# Editing a nanobody against a pyrin domain-containing protein

The target was a pyrin domain-containing protein from Aldrovandia affinis.

Target sequence: MPTVRDELVNTLDELVRDEPDDFTWHLSQREMFKQERHIPRGRVHGKSHRDIVDVMVEFYGKRQAVKITLFILGRMNKNQLVQDKGPILHNLLSQEEEPMA

Starting nanobody, numbered sequentially along the chain: QVQLQESGGGLVQAGGSLRLSCAASGRTFSSYNYGWFRQAPGKEREFVATIRRDGGRAYYTDSVKGRFTISRDNAKNTVYLQMNSLKPDDTAVYYCAAWQFRTIDGFLHFEKIYWGQGTQVTVSS

Here is the predicted structure of the unmutated complex.
């Protein structure tokens, strides 16, 4: 059974050619995501997808890591991937977090 | 918002087939994406299949590819999961789910996921 981290890695594994570098570039851009904090490019540039996911989850937490990943993929016009992975990732989040209502 | 009611579960022998139905009620059936998830005893709920609102494109988890088919009938406001070549490992409560995306500043944003009550599928050896 994949975890949120496992499924984030599986999602990034769908990226090809320059797309992994495009993803990490977007990930390090404060203005696009509008978060108070951003991951310095040196933490994610040239890293494996597992390392990138670990950094995102440590930096933002699981819920925000999922939201940020889907947001960046949308910005990269990877809309099929967003649509396929969105419900899967959110289902996993709901099971790794306590119920809110 | 949308309400979902699953049906069609039951007991079946390994190698058999079942078709699950998910009746959707509420506003605008055609504006939602739909999917099936399942939860086996003592395990977490897992993704099975999804079908998109646009074009009806389907996406499947690896363990069911070639055996399960998801479809939707917009005229009947119903989503189906055809399950063939069933295995004991397919034993689970199957949940129908619905969700939407919104476009914000030109980008897709996941909004919310709605769940049905589930239907039991039991596959005996």
């Amino acid at each position: 059974m994949p975890t949120v981290r496992d499924e984030l890695v599986n999602t990034l594994d769908e990226l090809v050619r320059d797309e992994p570098d495009d993803f990490t570039w977007h990930l390090s851009q404060r203005e696009m995501f509008k978060q108070e904090r951003h991951i310095p490019r040196g933490r994610v540039h040239g890293k494996s997808h597992r390392d990138i996911v670990d950094v995102m989850v440590e930096f933002y937490g699981k819920r925000q890591a999922v939201k940020i990943t889907l947001f960046i993929l949308g910005r990269m016009n990877k809309n099929q991937l967003v649509q396929d992975k969105g419900p899967i990732l959110h289902n996993l989040l709901s099971q790794e977090e306590e119920p809110m209502a | 918002q949308v309400q979902l009611q699953e049906s069609g579960g039951g007991l079946v022998q390994a190698g058999g087939s079942l078709r699950l139905s998910c009746a959707a009620s509420g506003r605008t059936f055609s504006s939602y994406n739909y999917g099936w998830f399942r939860q086996a005893p003592g395990k977490e709920r897992e993704f099975v299949a999804t079908i998109r609102r646009d074009g009806g494109r389907a996406y499947y988890t690896d363990s069911v590819k070639g055996r399960f088919t998801i479809s939707r009938d917009n005229a009947k406001n119903t989503v189906y999961l055809q399950m063939n070549s069933l295995k004991p490992d397919d034993t689970a409560v199957y949940y129908c789910a619905a969700w939407q995306f919104r476009t914000i500043d030109g980008f897709l944003h996941f909004e919310k996921i709605y769940w049905g009550q589930g239907t039991q599928v039991t596959v005996s050896s």

All structures and binding changes described here were computed, and none was measured.

## Trial 1: F101→Y

The F101→Y variant was predicted to bind about as strongly as the template, here the starting design. In the binder's CDR3, F101 lay against target V82 and Q83. Tyrosine kept that packing and added a hydrogen bond to the V82 backbone, with no evident benefit. The template stayed.

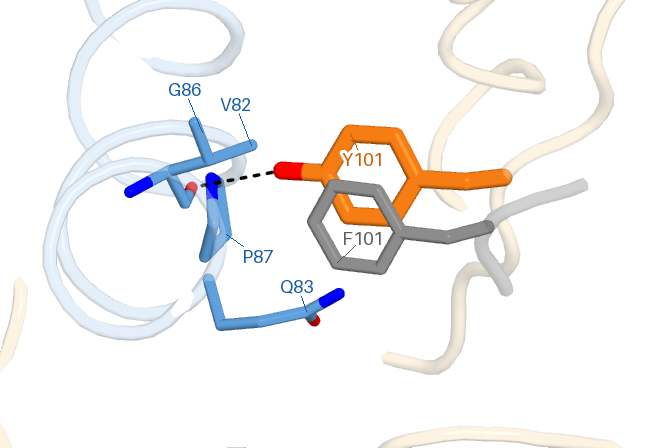
F101→Y near target V82, Q83, G86 and P87, with the old side chain gray, the new one orange and target residues blue. These views use one predicted model apiece and draw its polar contacts as dashes; the text counts only contacts that most of the models share.

## Trial 2: F101→V

Against the template, F101→V was a predicted tie. The smaller valine reached target Q83 but no longer V82, and binder L108 lost touch with Q83. Phenylalanine's ring apparently contributed little here, and the edit was not kept.

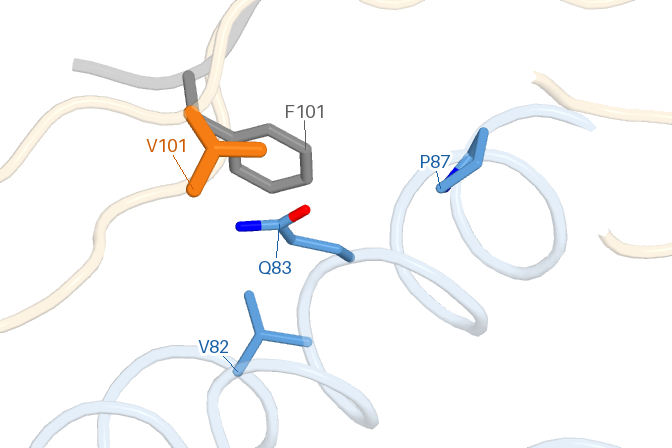
F101→V near target V82, Q83 and P87.

## Trial 3: R57→A + F101→L

With R57→A + F101→L, the modelled binder performed like the template. In CDR2, alanine gave up arginine's contact with target Q80, while leucine, like valine, held target Q83 but not V82. These contacts seemed dispensable in this setting, although the edits could have offset each other. Neither was kept.

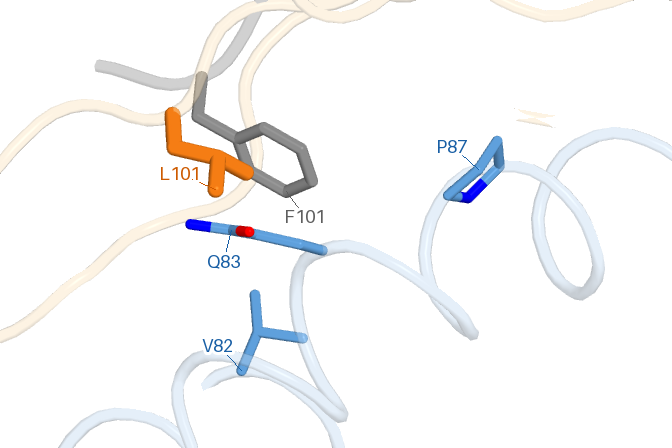
F101→L near target V82, Q83 and P87.

## Trial 4: Y59→F + F101→I

Upon Y59→F + F101→I, the complex was predicted to form about as readily. Without its hydroxyl, the CDR2 ring at 59 still met target D84 but lost I88. Isoleucine preserved the contacts with target V82 and Q83. The template was unchanged.

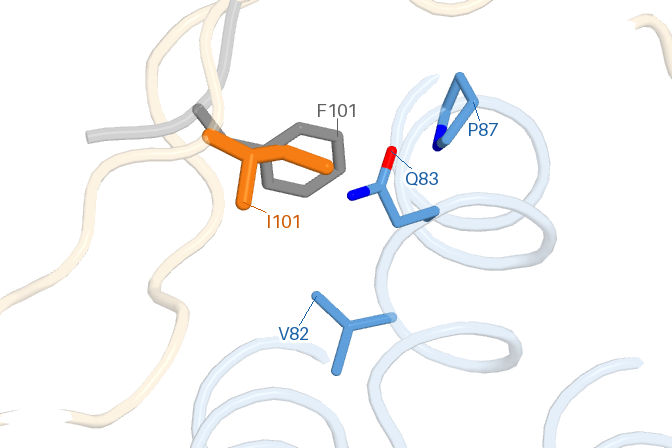
F101→I near target V82, Q83 and P87.

## Trial 5: F101→I + F107→W

F101→I + F107→W was expected to improve binding. Isoleucine again met target V82 and Q83. At CDR3 position 107, phenylalanine had rested against target G74 and R75, whereas tryptophan spanned F71 and R75. Binder I113 also gained target H90.

A broad indole suits an aromatic neighbor and the flat face of an arginine, which may explain the gain, but neither edit was tried alone. Both entered the template.

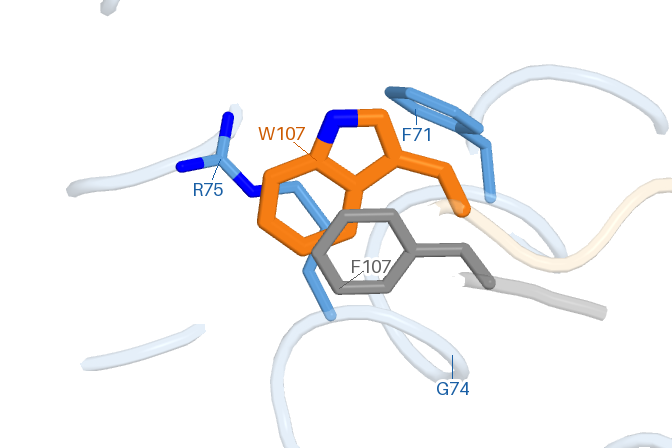
F107→W near target F71, G74 and R75.

## Trial 6: R52→H

The predictions made R52→H a gain for binding. In CDR2, arginine had both touched and hydrogen-bonded to target Q83, and histidine kept only the packing. A lost hydrogen bond does not explain an improvement, though a compact, largely neutral ring may have fitted better beside the binder's own R57. H52 was carried forward.

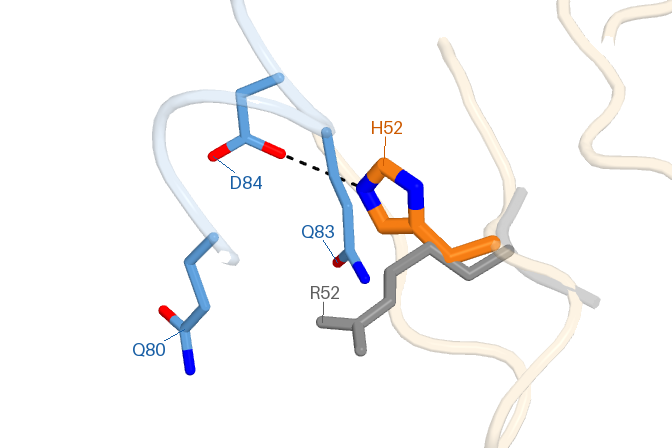
R52→H near target Q80, Q83 and D84.

## Trial 7: F110→S

The F110→S variant was predicted to bind far less strongly than the template. In CDR3, F110 had covered target G86, P87 and H90, while serine made no lasting contact. Glycine leaves a helix surface open to a flat ring, and proline and histidine offer further packing, so serine probably left a valuable patch bare. F110 stayed.

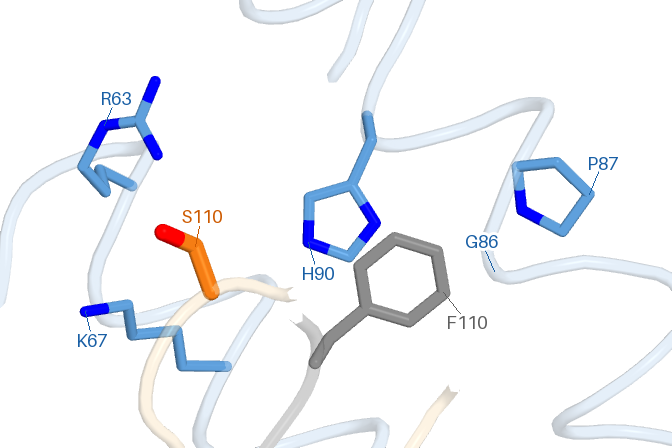
F110→S near target R63, K67, G86, P87 and H90.

## Trial 8: F110→L + I113→Y

For F110→L + I113→Y versus the template, the predicted advantage went to the template. Leucine still reached target G86, P87 and H90, and tyrosine at CDR3 position 113 met H90 as isoleucine had. With the same partners retained, shape may have mattered, but the loss could not be assigned to either edit. Both were dropped.

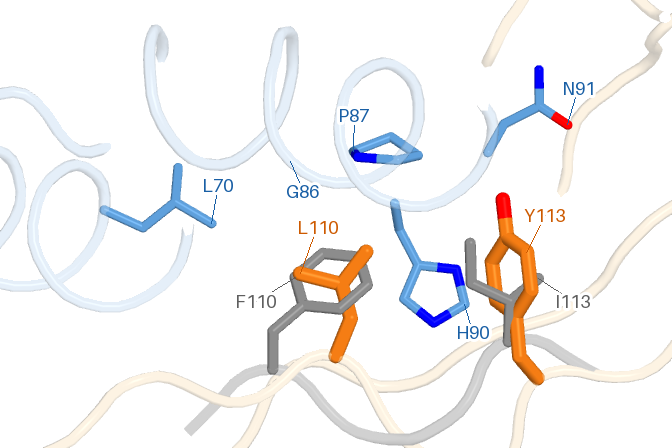
F110→L + I113→Y near target L70, G86, P87, H90 and N91.

## Trial 9: F110→Y

With F110→Y, the modelled binder underperformed the template. Tyrosine covered the same target G86, P87 and H90, so the contacts did not explain the loss. Its hydroxyl may have been crowded or poorly solvated. Phenylalanine was retained.

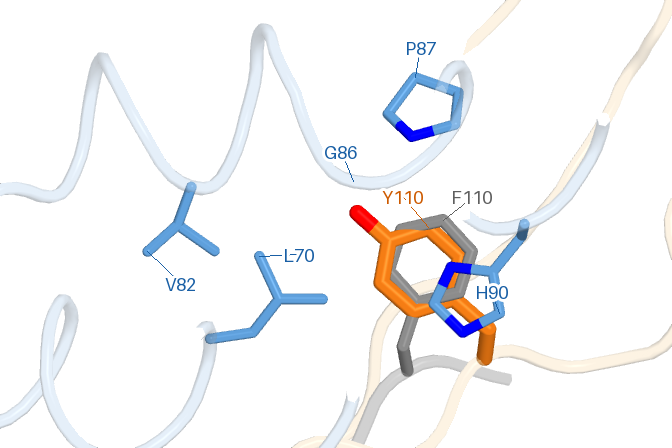
F110→Y near target L70, V82, G86, P87 and H90.

## Trial 10: W99→L

Upon W99→L, the complex was predicted to form less readily. Both side chains at this CDR3 position touched target P87, but leucine lacks the broad aromatic face that sits well against proline. New contacts, including a hydrogen bond from binder N33 to target Q83, evidently did not compensate. W99 stayed.

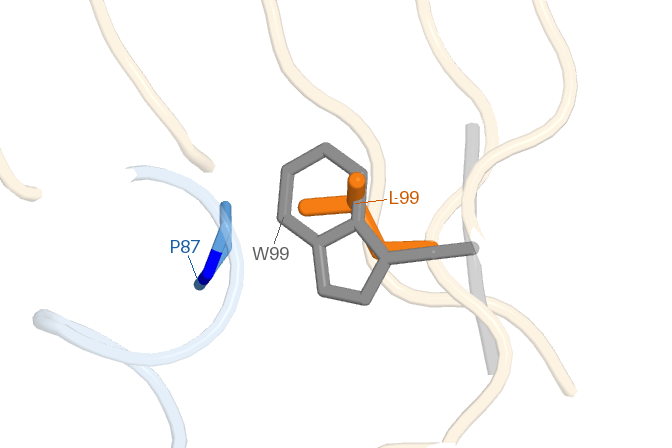
W99→L near target P87.

## Trial 11: I101→W + F110→S

I101→W + F110→S was expected to weaken binding. Serine again made no lasting contact, while position 101 shifted from target Q83 to the vacated G86, P87 and H90. Binder E111 gained a salt bridge with target K67. The loss was milder than with F110→S alone, suggesting that tryptophan partly stood in for the missing ring. The pair was not kept.

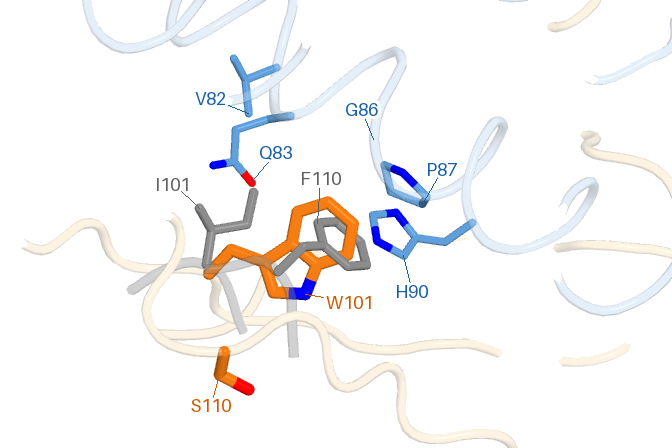
I101→W + F110→S near target V82, Q83, G86, P87 and H90.

## Trial 12: Y59→K

By the predictions, Y59→K was a large loss for binding. Lysine kept tyrosine's contact with target D84 and added a salt bridge to it, while binder I113 lost target H90. An exposed ion pair often gains little over hydration, and this one probably could not replace a rigid ring. Y59 remained.

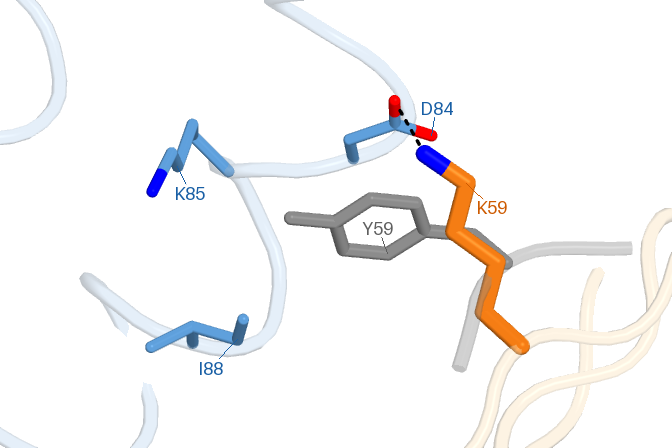
Y59→K near target D84, K85 and I88.

## Trial 13: L108→S + F110→Y

The L108→S + F110→Y variant was predicted to bind less strongly. In CDR3, L108 had only grazed target L70, F71, G74 and V82, and serine brushed just F71. Tyrosine retained target G86, P87 and H90. Because F110→Y was already unfavorable alone, the effect of serine remained unclear. Neither edit was kept.

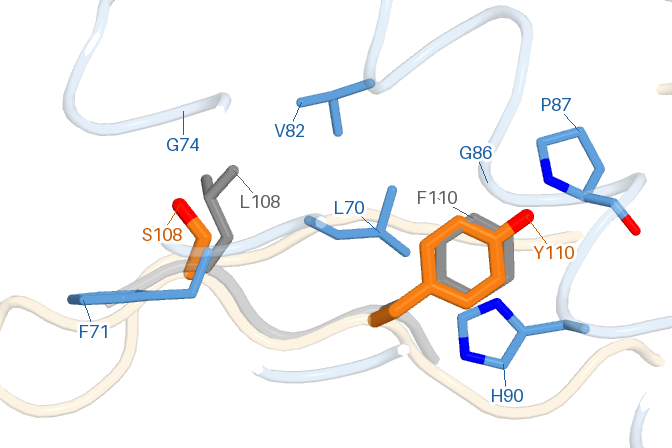
L108→S + F110→Y near target L70, F71, G74, V82, G86, P87 and H90.

## Trial 14: R57→T

Comparing R57→T with the template, the predictions favored the template. Binder R57 by now lay against target Q80, hydrogen-bonded to Q83 and formed a salt bridge with D84. Threonine, short and uncharged, only skimmed Q80 and was discarded. Alanine may have been tolerated in trial 3 because arginine had then met only Q80.

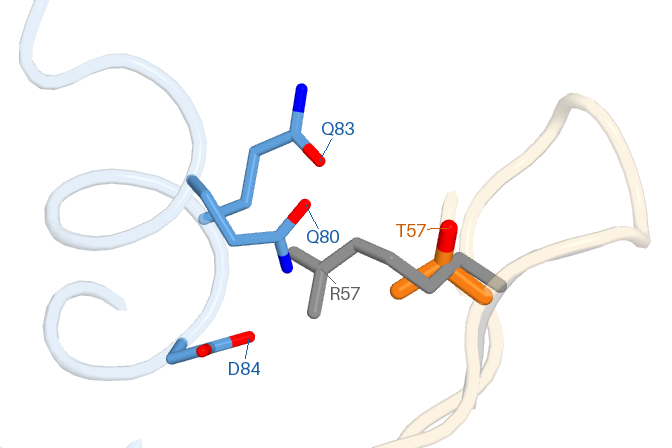
R57→T near target Q80, Q83 and D84.

## Trial 15: R57→G

With R57→G, the modelled binder fell short of the template. Glycine lost all of arginine's contacts with target Q80, Q83 and D84. As with threonine, the likely cause was the missing reach and charge. R57 stayed.

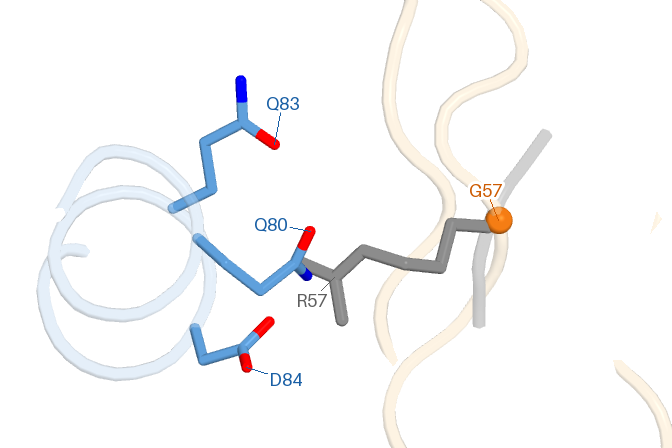
R57→G near target Q80, Q83 and D84.

## Trial 16: Y59→M + I101→V

Upon Y59→M + I101→V, the complex was predicted to form far less readily. Methionine still touched target D84, and valine added target V82 to the existing Q83 contact, so the contacts did not account for the drop. Valine had been tolerated in an earlier template and lysine at 59 had fared poorly, which cast suspicion on the lost ring without proving it responsible. Both edits were dropped.

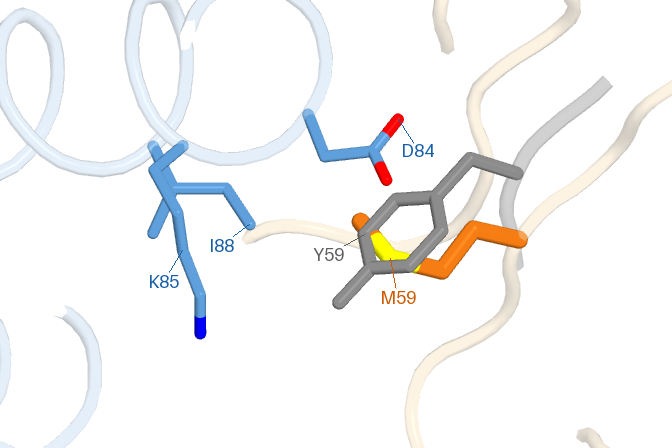
Y59→M near target D84, K85 and I88.

## Trial 17: W99→V

W99→V was expected to weaken binding. Valine still touched target P87, and binder N33 again hydrogen-bonded to target Q83, but binder W107 lost target F71. Like leucine, valine probably offered the proline too little surface. W99 was retained.

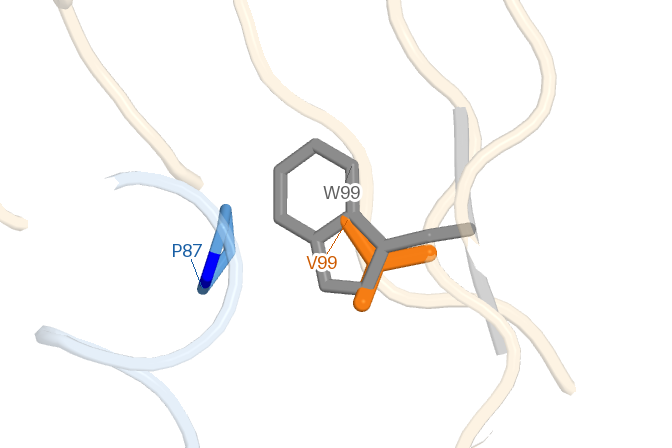
W99→V near target P87.

## Trial 18: F110→P

In the predictions, F110→P amounted to a loss for binding. Proline kept target H90 but gave up G86 and P87. Its small ring probably covered too little of the patch, and it may also have constrained the loop. The template stood.

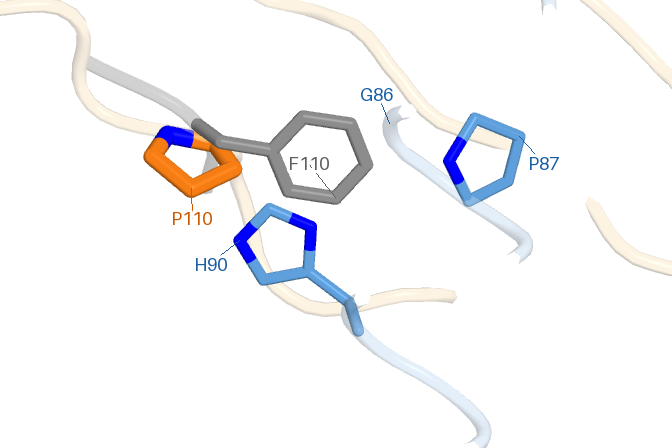
F110→P near target G86, P87 and H90.

## Trial 19: I101→W

The I101→W variant was predicted to bind more strongly. Isoleucine in the template touched only target Q83, whereas tryptophan extended across V82, Q83 and G86. Binder I113 also gained target N91. With F110 present, unlike in trial 11, the indole apparently added to the covered surface instead of filling a vacancy. The edit was kept.

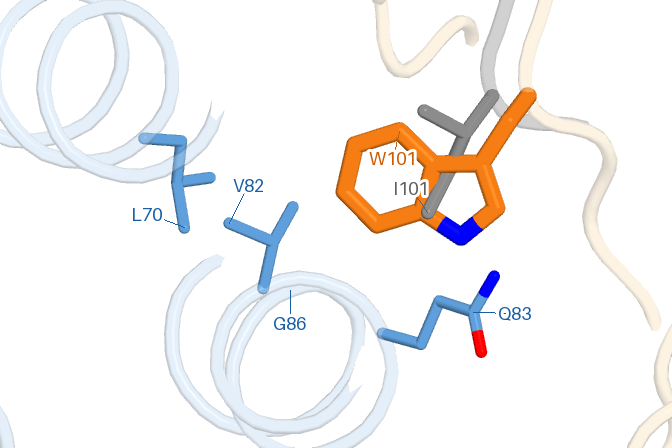
I101→W near target L70, V82, Q83 and G86.

## The final design and what the target wants

The best design carried R52→H + F101→W + F107→W and was predicted to bind far better than the start, with a confidently modelled interface.

Final sequence: QVQLQESGGGLVQAGGSLRLSCAASGRTFSSYNYGWFRQAPGKEREFVATIHRDGGRAYYTDSVKGRFTISRDNAKNTVYLQMNSLKPDDTAVYYCAAWQWRTIDGWLHFEKIYWGQGTQVTVSS

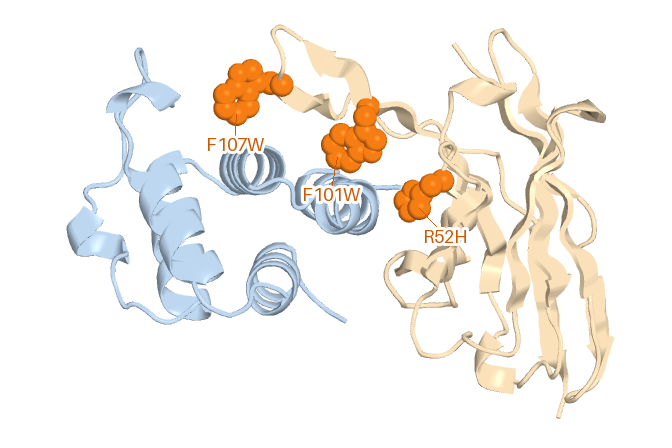
The final complex, with the target pale blue, the binder pale orange and side chains that differ from the start as orange spheres.

The predictions favored broad aromatic coverage of the target's helical surface by CDR3. That meant phenylalanine at binder 110 over target G86, P87 and H90, tryptophan at 99 against P87, and tryptophan at 101 across V82, Q83 and G86. Position 101 accepted smaller residues, but only tryptophan gave a gain on its own. Binder W107, introduced in a paired edit, met target M32, F71 and R75.

Around target Q80, Q83 and D84, the predictions favored histidine at binder 52, which finally hydrogen-bonded to D84, arginine at 57 for its salt bridge with D84, and an aromatic ring at 59. Binder framework residues F37, R45, F47 and W115 contacted the target around P87, I88, N91 and Q95, but were never varied.

The predictions argued against replacing F110, even with tyrosine, shrinking W99, shortening R57 once it engaged target D84, and putting a flexible chain at 59. An added hydrogen bond or salt bridge did not by itself signal better predicted binding.